The target is a DUF1952 domain-containing protein from Chloroflexota, possibly a single domain of it.

Target sequence: MFERIVRGIPLWLFREYIEQIGAEGKDDGWLHGEGWRARLTQIEDFEIGSLRVGQVRLEFEGEADSVAGAMAALEPKLMRGGG

Starting nanobody (VHH), numbered sequentially like the target: QVQLVESGGGLVQAGGSLRLSCAASGATSSLLIMTWFRQAPGKEREFVAAVILSSGRTTYLPSVKGRFTISRDNAKNTVYLQMSSLKPEDTAVYYCGGLDPIPTKNNPNPAYWGQGTQVTVSS

In silico complex, binder last:
Amino acid sequence: MFERIVRGIPLWLFREYIEQIGAEGKDDGWLHGEGWRARLTQIEDFEIGSLRVGQVRLEFEGEADSVAGAMAALEPKLMRGGG
Amino acid sequence: QVQLVESGGGLVQAGGSLRLSCAASGATSSLLIMTWFRQAPGKEREFVAAVILSSGRTTYLPSVKGRFTISRDNAKNTVYLQMSSLKPEDTAVYYCGGLDPIPTKNNPNPAYWGQGTQVTVSS
Repeated sequence: MFERIVRGIPLWLFREYIEQIGAEGKDDGWLHGEGWRARLTQIEDFEIGSLRVGQVRLEFEGEADSVAGAMAALEPKLMRGGG
Repeated sequence: QVQLVESGGGLVQAGGSLRLSCAASGATSSLLIMTWFRQAPGKEREFVAAVILSSGRTTYLPSVKGRFTISRDNAKNTVYLQMSSLKPEDTAVYYCGGLDPIPTKNNPNPAYWGQGTQVTVSS
């Protein structure tokens, strides 16, 4: 199990990114790729001053190499924007 | 691994202006929000301003709104705090902070901090 908190990406878009790297949704609440599965959970917003930023918990399960590959493919999509 | 370095602090008379800079280096593509906090002697660190780096949206402590402006220069990985109409109560060490878009913990505080820069406003 590998877990991350991702800020600033709405759940619907995050789901699209995971599908773009090869996953399909199943009726078990997971997105399934080859050798791995991912689950997204909307959690409490991050707040600073008057700003609110959405947070989504990302959970990966599966074969270690497959999960690492999926995360490597996903990470650039999650890091777009600042800096 | 992000390093933040503040500069631009100093001594200024009430009613004056200063511009603080916060230069970011290292893995700066992993910064979501950059912030300014301040801490006066004997007081807790206080939020001052923040900017979302991707959108430019900002927020301010109510007592500085209209007097302070946070801005960014993405090409230089630098955030500024333009301070005007300064008051003696603005005297503090000003800290730059940075928030990670993919933190390893659900931590509400900035993951990265600079060393701080002193601002002293005399009457």

Every structure and every gain, loss or tie in binding described here was computed, not measured.

## Trial 1: P101T

The predicted effect of P101T was a large decrease in binding relative to the starting design, the first baseline. In the binder's CDR3, Pro101 had formed a backbone-to-backbone hydrogen bond with target Arg7. With threonine, no reliable pose emerged. Threonine can make the same backbone bond, so the loss may reflect the proline ring's role in holding the loop in shape.

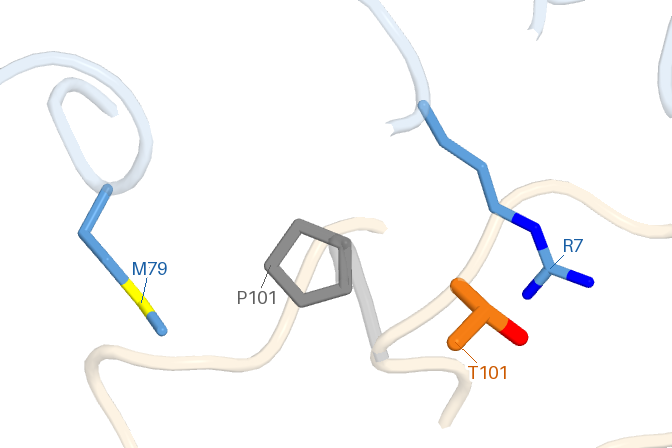
P101T laid onto the baseline pose near target Arg7 and Met79, with the old side chain gray, the new one orange and target residues blue. Each close-up shows one of several predicted models, with close polar atoms joined by dashes; only those that persist from model to model count as bonds in the text.

## Trial 2: R57F+D100G

R57F+D100G was predicted to bind far more loosely than the baseline. Arg57 in CDR2 had rested against target Leu51, and the backbone of Asp100 in CDR3 had hydrogen-bonded to target Arg7. The variant could not be placed with confidence. Removing a charge at 57 or loosening the loop with glycine could each have been responsible.

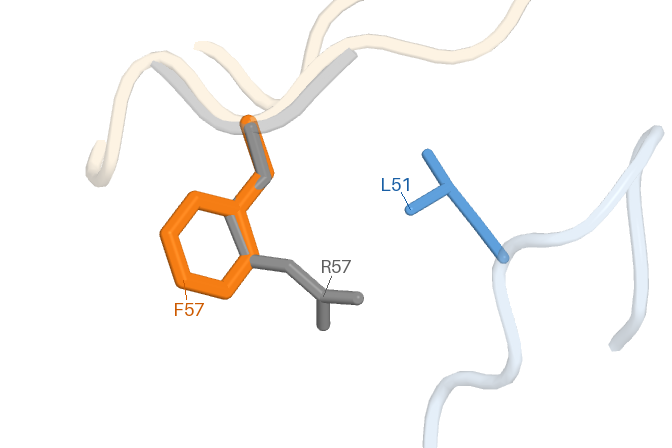
R57F laid onto the baseline pose beside target Leu51.

## Trial 3: P108V

Given P108V, the model expected greatly diminished binding. Pro108 in CDR3 had only grazed target Phe46, yet the valine variant had no dependable binding mode. So slight a contact did not explain the loss, and the proline may have mattered more for the conformation of CDR3.

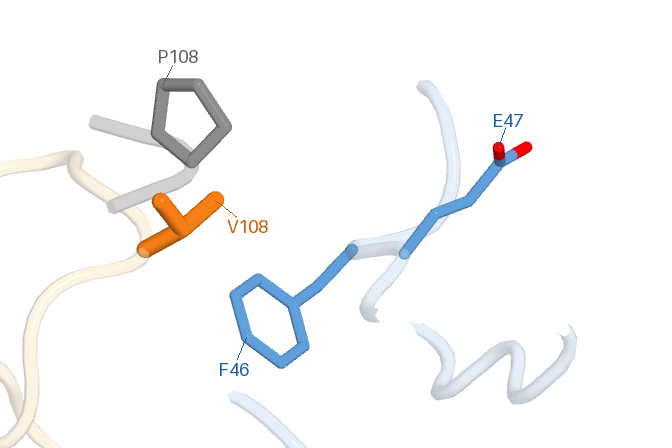
P108V with target Phe46 and Glu47.

## Trial 4: S54Y

Taken on its own, S54Y appeared neutral for predicted binding, and it was not kept. Ser54 in CDR2 had brushed target Gly82, whereas tyrosine lay against both Gly82 and Gly83. These glycines end the target chain and are probably mobile, so covering them may have been worth little.

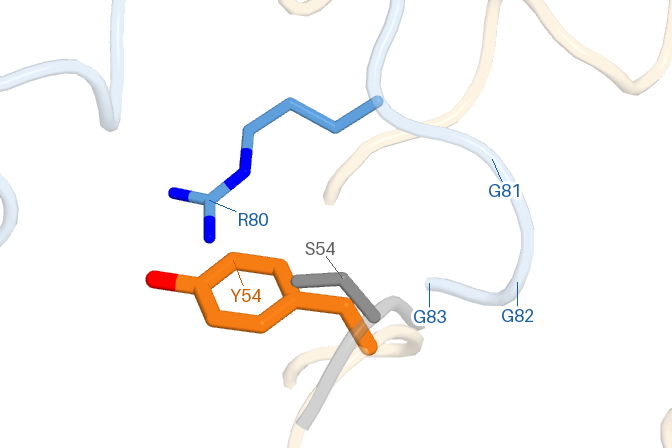
S54Y with target Arg80, Gly81, Gly82 and Gly83.

## Trial 5: P101Y+N106Y

Variant P101Y+N106Y behaved as a severely compromised binder in the prediction. In the baseline's CDR3, Pro101 had bonded to the backbone of target Arg7, and Asn106 had hydrogen-bonded to target Gln55. With both tyrosines present, the pose was uncertain. The result was consistent with a need for proline at 101, although the bulk added at 106 could also have contributed.

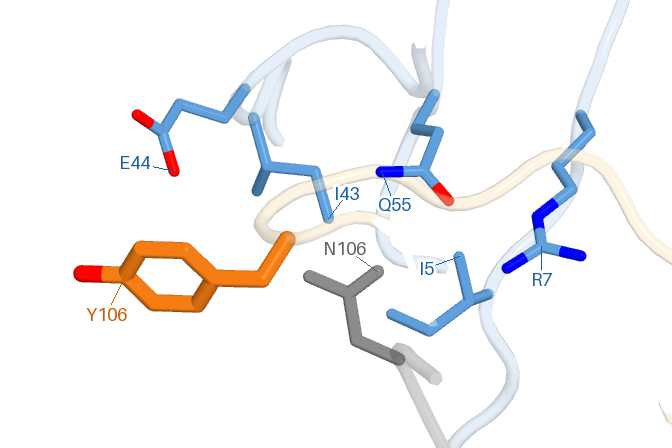
N106Y laid onto the baseline pose among target Ile5, Arg7, Ile43, Glu44 and Gln55.

## Trial 6: S54G+P103N

The computed change for S54G+P103N was an increase in binding, and this variant became the baseline. Gly54 gave up serine's faint contact with target Gly82. In CDR3, Pro103 had packed against target Ile5 and Arg7, while Asn103 hydrogen-bonded to the Ile5 backbone through both its own backbone and its side chain. The backbone bond from binder Asp100 to Arg7 was lost.

Proline lacks a backbone NH, so replacing it plausibly let CDR3 pair with the target strand at Ile5. The share owed to each mutation was not isolated.

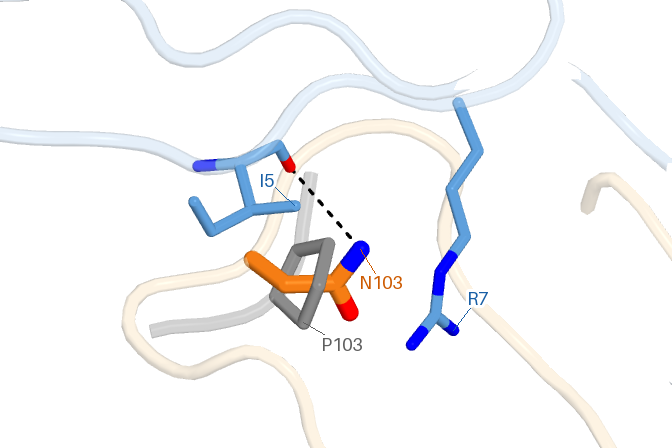
P103N with target Ile5 and Arg7.

## Trial 7: R57I

R57I was modelled as a much looser binder than the new baseline. Arg57 had packed against target Leu51, and isoleucine, though a natural partner for leucine, left the complex without a trustworthy pose. The contacts did not explain this. Along with the earlier variant containing Phe57, it suggested that arginine's reach or charge mattered more than hydrophobicity.

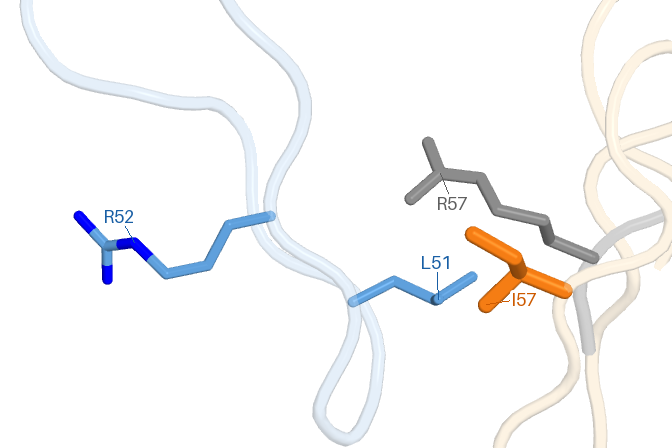
R57I with target Leu51 and Arg52.

## Trial 8: N106R

With N106R, the model expected binding to be sharply reduced. The short amide of binder Asn106 had hydrogen-bonded to target Gln55, and no convincing pose was found with arginine. Like the tyrosine tried earlier, arginine may have been too large for the site, and it would also have brought a positive charge near target Arg7.

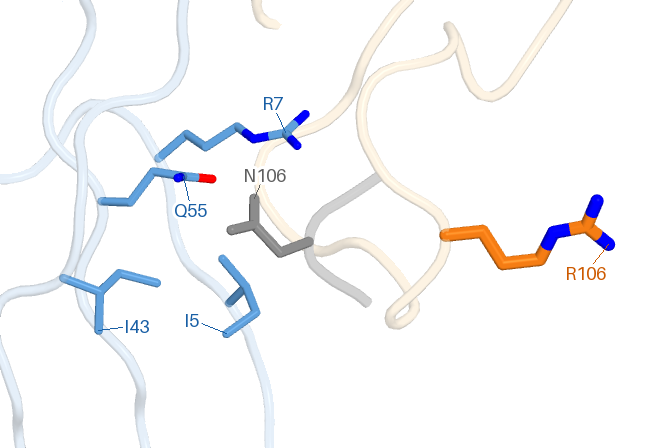
N106R laid onto the baseline pose among target Ile5, Arg7, Ile43 and Gln55.

## Trial 9: S30N+I102T

Taken together, S30N+I102T appeared to disfavor predicted binding strongly. Ser30 in CDR1 had touched target Met79, while Ile102 in CDR3 had nestled among target Arg4, Met71, Leu78 and Met79. The variant's placement was unreliable. A smaller, more polar threonine would suit that largely hydrophobic patch poorly, but an effect of Asn30 could not be excluded.

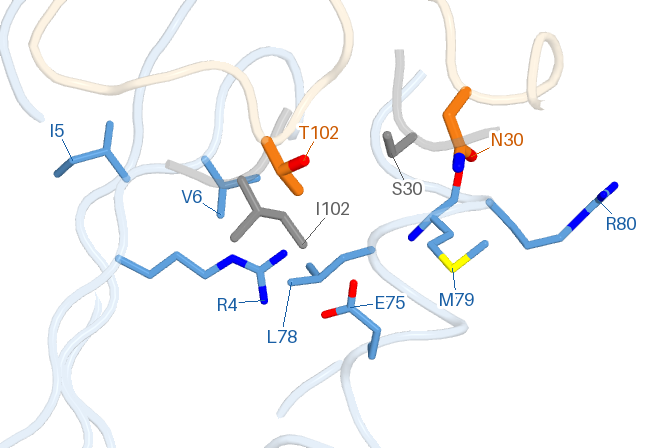
S30N+I102T with target Arg4, Ile5, Val6, Glu75, Leu78, Met79 and Arg80.

## Trial 10: T35S+P108A

Variant T35S+P108A came out as a badly weakened binder in the model, with no well-defined pose. Thr35 in CDR1 had packed against target Ile48, and Pro108 had lightly touched target Arg7 and Phe46. Serine removed a methyl group beside Ile48, and alanine removed the proline's constraint on the loop. Either could have hurt, though P108V had already been very costly alone.

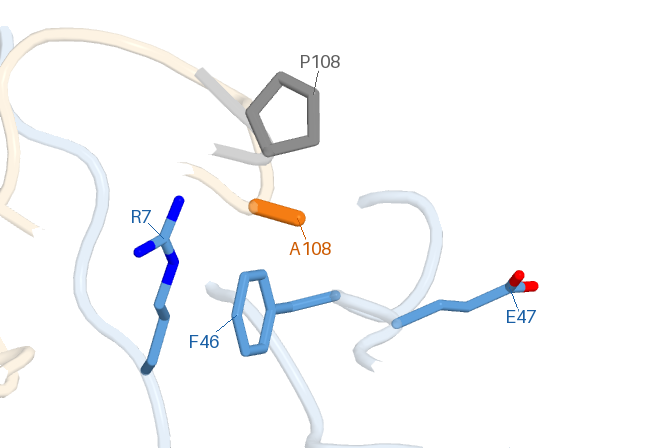
P108A with target Arg7, Phe46 and Glu47.

## Trial 11: N103T+T104D

The predicted binding change for N103T+T104D was essentially none, so the baseline stood. Thr103 kept the backbone pairing with target Ile5 and traded asparagine's side-chain hydrogen bond for packing on that residue. Binder Ile102 gained contact with target Val6. At the next CDR3 position, Thr104 had packed against target Arg4, but Asp104 only skimmed Glu3 and Arg4 and formed no salt bridge. Gains and losses may have cancelled.

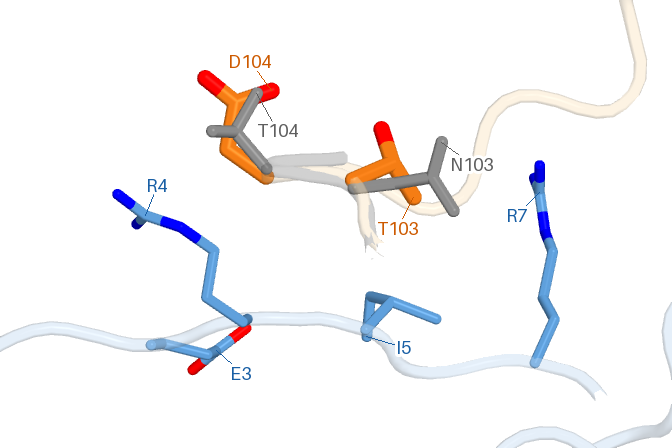
N103T+T104D with target Glu3, Arg4, Ile5 and Arg7.

## Trial 12: I52V+T104P

I52V+T104P was predicted to bind more loosely than the baseline. In CDR2, Val52 still met target Leu51, as isoleucine had. Pro104 lost threonine's packing on target Arg4 and made only marginal contact with Ile5.

Elsewhere, binder Thr35 and Ala50 lost target Ile48, and binder Ile102 lost Arg4. Binder Leu32 gained target Gly8, Leu99 gained Arg7, and Asp100 recovered its backbone bond to Arg7. These additions apparently did not make up for the lost packing, and neither mutation could be singled out.

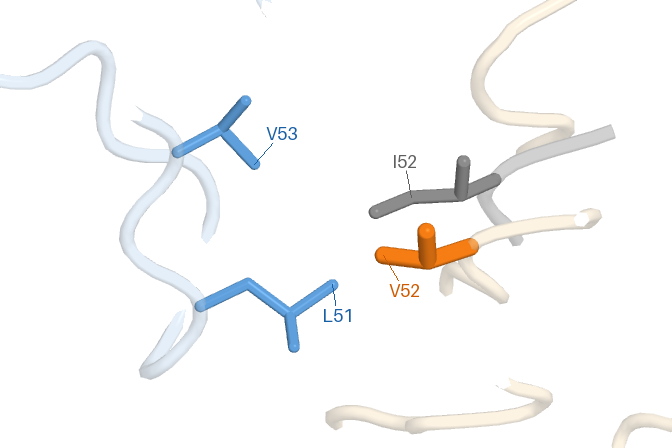
I52V with target Leu51 and Val53.

## Trial 13: L99I+T104E

Given L99I+T104E, the model expected improved binding, and both mutations were carried into the baseline. In CDR3, Ile99 packed against target Phe46 as leucine had, and Glu104 against target Arg4 as threonine had. Binder Asn103 lost its side-chain bond to the target Ile5 backbone.

The contacts therefore gave no clear reason for the gain. Isoleucine may have fitted Phe46 better, or glutamate may have complemented the charge of Arg4, although no salt bridge appeared in this structure.

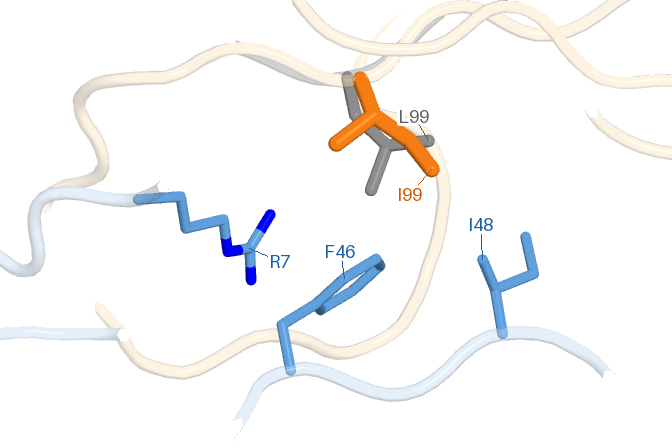
L99I with target Arg7, Phe46 and Ile48.

## Trial 14: R57K

On its own, R57K appeared to leave predicted binding about the same, and Arg57 was retained. Lysine made less contact with target Leu51 than arginine had, while binder Asn106 picked up packing on target Ile5. Set against the isoleucine and phenylalanine variants, this suggested that a long, flexible, positive side chain mattered more at 57 than close packing on Leu51.

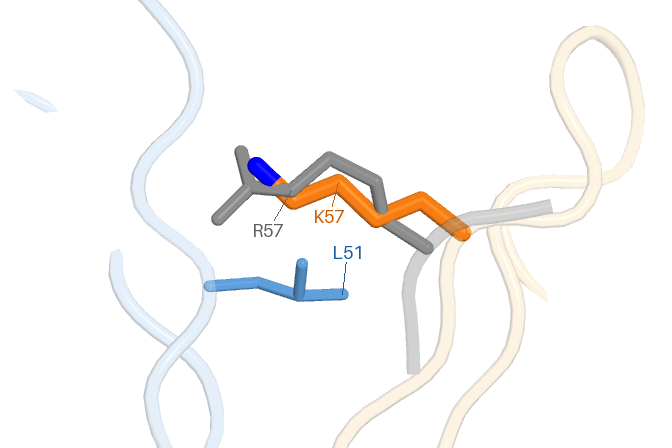
R57K beside target Leu51.

## Trial 15: A50W+T58I

Variant A50W+T58I behaved as a far poorer binder in the prediction. In CDR2, Ala50 had sat against target Ile48, and Thr58 had been at the fringe of target Leu51. The model could not settle on a pose for the variant. Tryptophan probably crowded the space that Ile48 occupied, though its effect was not separated from that of Ile58.

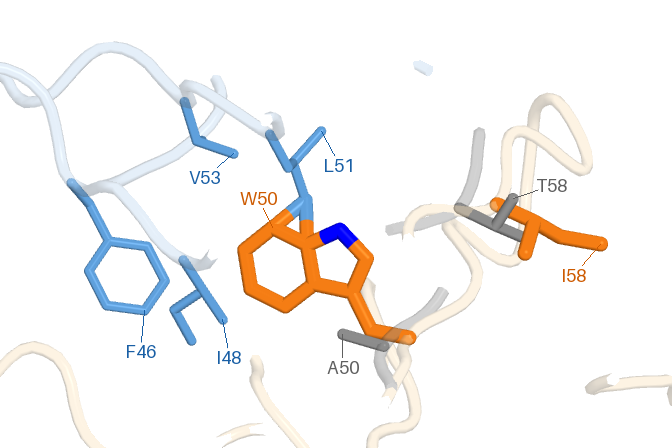
A50W+T58I with target Phe46, Ile48, Leu51 and Val53.

## Trial 16: N103V

The computed effect of N103V was an increase in binding, and the mutation was kept. By this point, Asn103 had been holding target Ile5 through backbone pairing alone. Valine preserved that pairing and added packing on target Ile5 and Arg7. Nearby, binder Asp100 regained its backbone bond to Arg7, Ile102 reached target Val6, and Glu104 formed a salt bridge with target Arg4.

Valine favors an extended backbone and offers a nonpolar surface, so it plausibly combined the packing of the original proline with the pairing seen for asparagine and threonine.

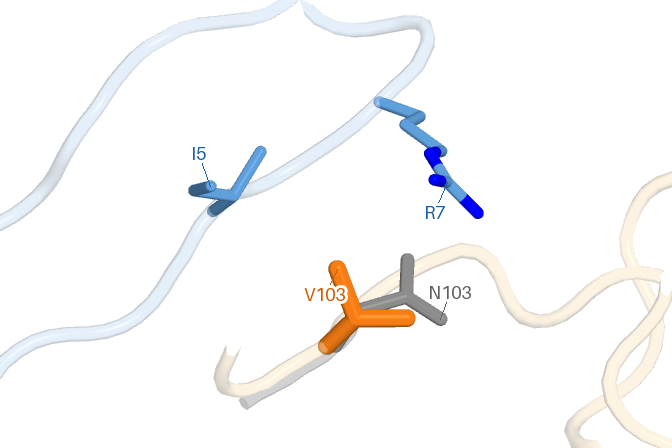
N103V with target Ile5 and Arg7.

## The final design

The best design came from trial 16 and carried S54G+L99I+P103V+T104E relative to the start. It was predicted to bind far better than the starting nanobody, with a confidently modelled interface.

Final sequence: QVQLVESGGGLVQAGGSLRLSCAASGATSSLLIMTWFRQAPGKEREFVAAVILGSGRTTYLPSVKGRFTISRDNAKNTVYLQMSSLKPEDTAVYYCGGIDPIVEKNNPNPAYWGQGTQVTVSS

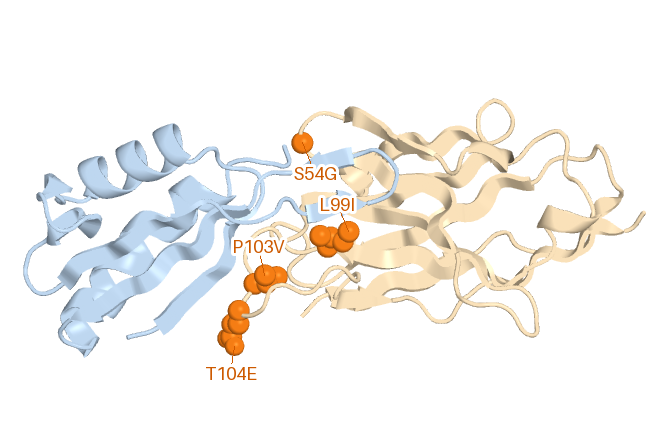
The whole final complex, with the target pale blue, the binder pale orange and the side chains that differ from the start as orange spheres.

## What the target wants

The predictions favored a CDR3 that paired with the target strand from Arg4 to Arg7, with binder Pro101 bonded to Arg7 and Val103 to Ile5. Position 103 did best with a small, branched hydrophobic residue that had a free backbone NH. Ile102 supplied nonpolar bulk against target Val6, Leu78 and Met79. Glu104 reached target Arg4, although its benefit was never tested alone. Asn106 provided a compact polar partner for target Gln55, and the backbones of Asp100 and Asn107 also held Arg7.

The other main site was the target stretch from Phe46 to Leu51, where the favored designs offered close, mostly nonpolar packing. Binder Ile33 and Ile99 met Phe46, while Thr35, framework Phe47 and the small Ala50 surrounded Ile48. Ile52 and Arg57 lay against Leu51, and Thr59 hydrogen-bonded to target Ser50. At 57, the predictions favored arginine or lysine.

The predictions argued against replacing Pro101 or Pro108, putting a hydrophobic residue at 57, or enlarging Asn106. On the less direct evidence of paired mutations, they also disfavored bulk at 50, a smaller polar residue at 102 and proline at 104. Extra contact with the target's terminal glycines brought no predicted benefit.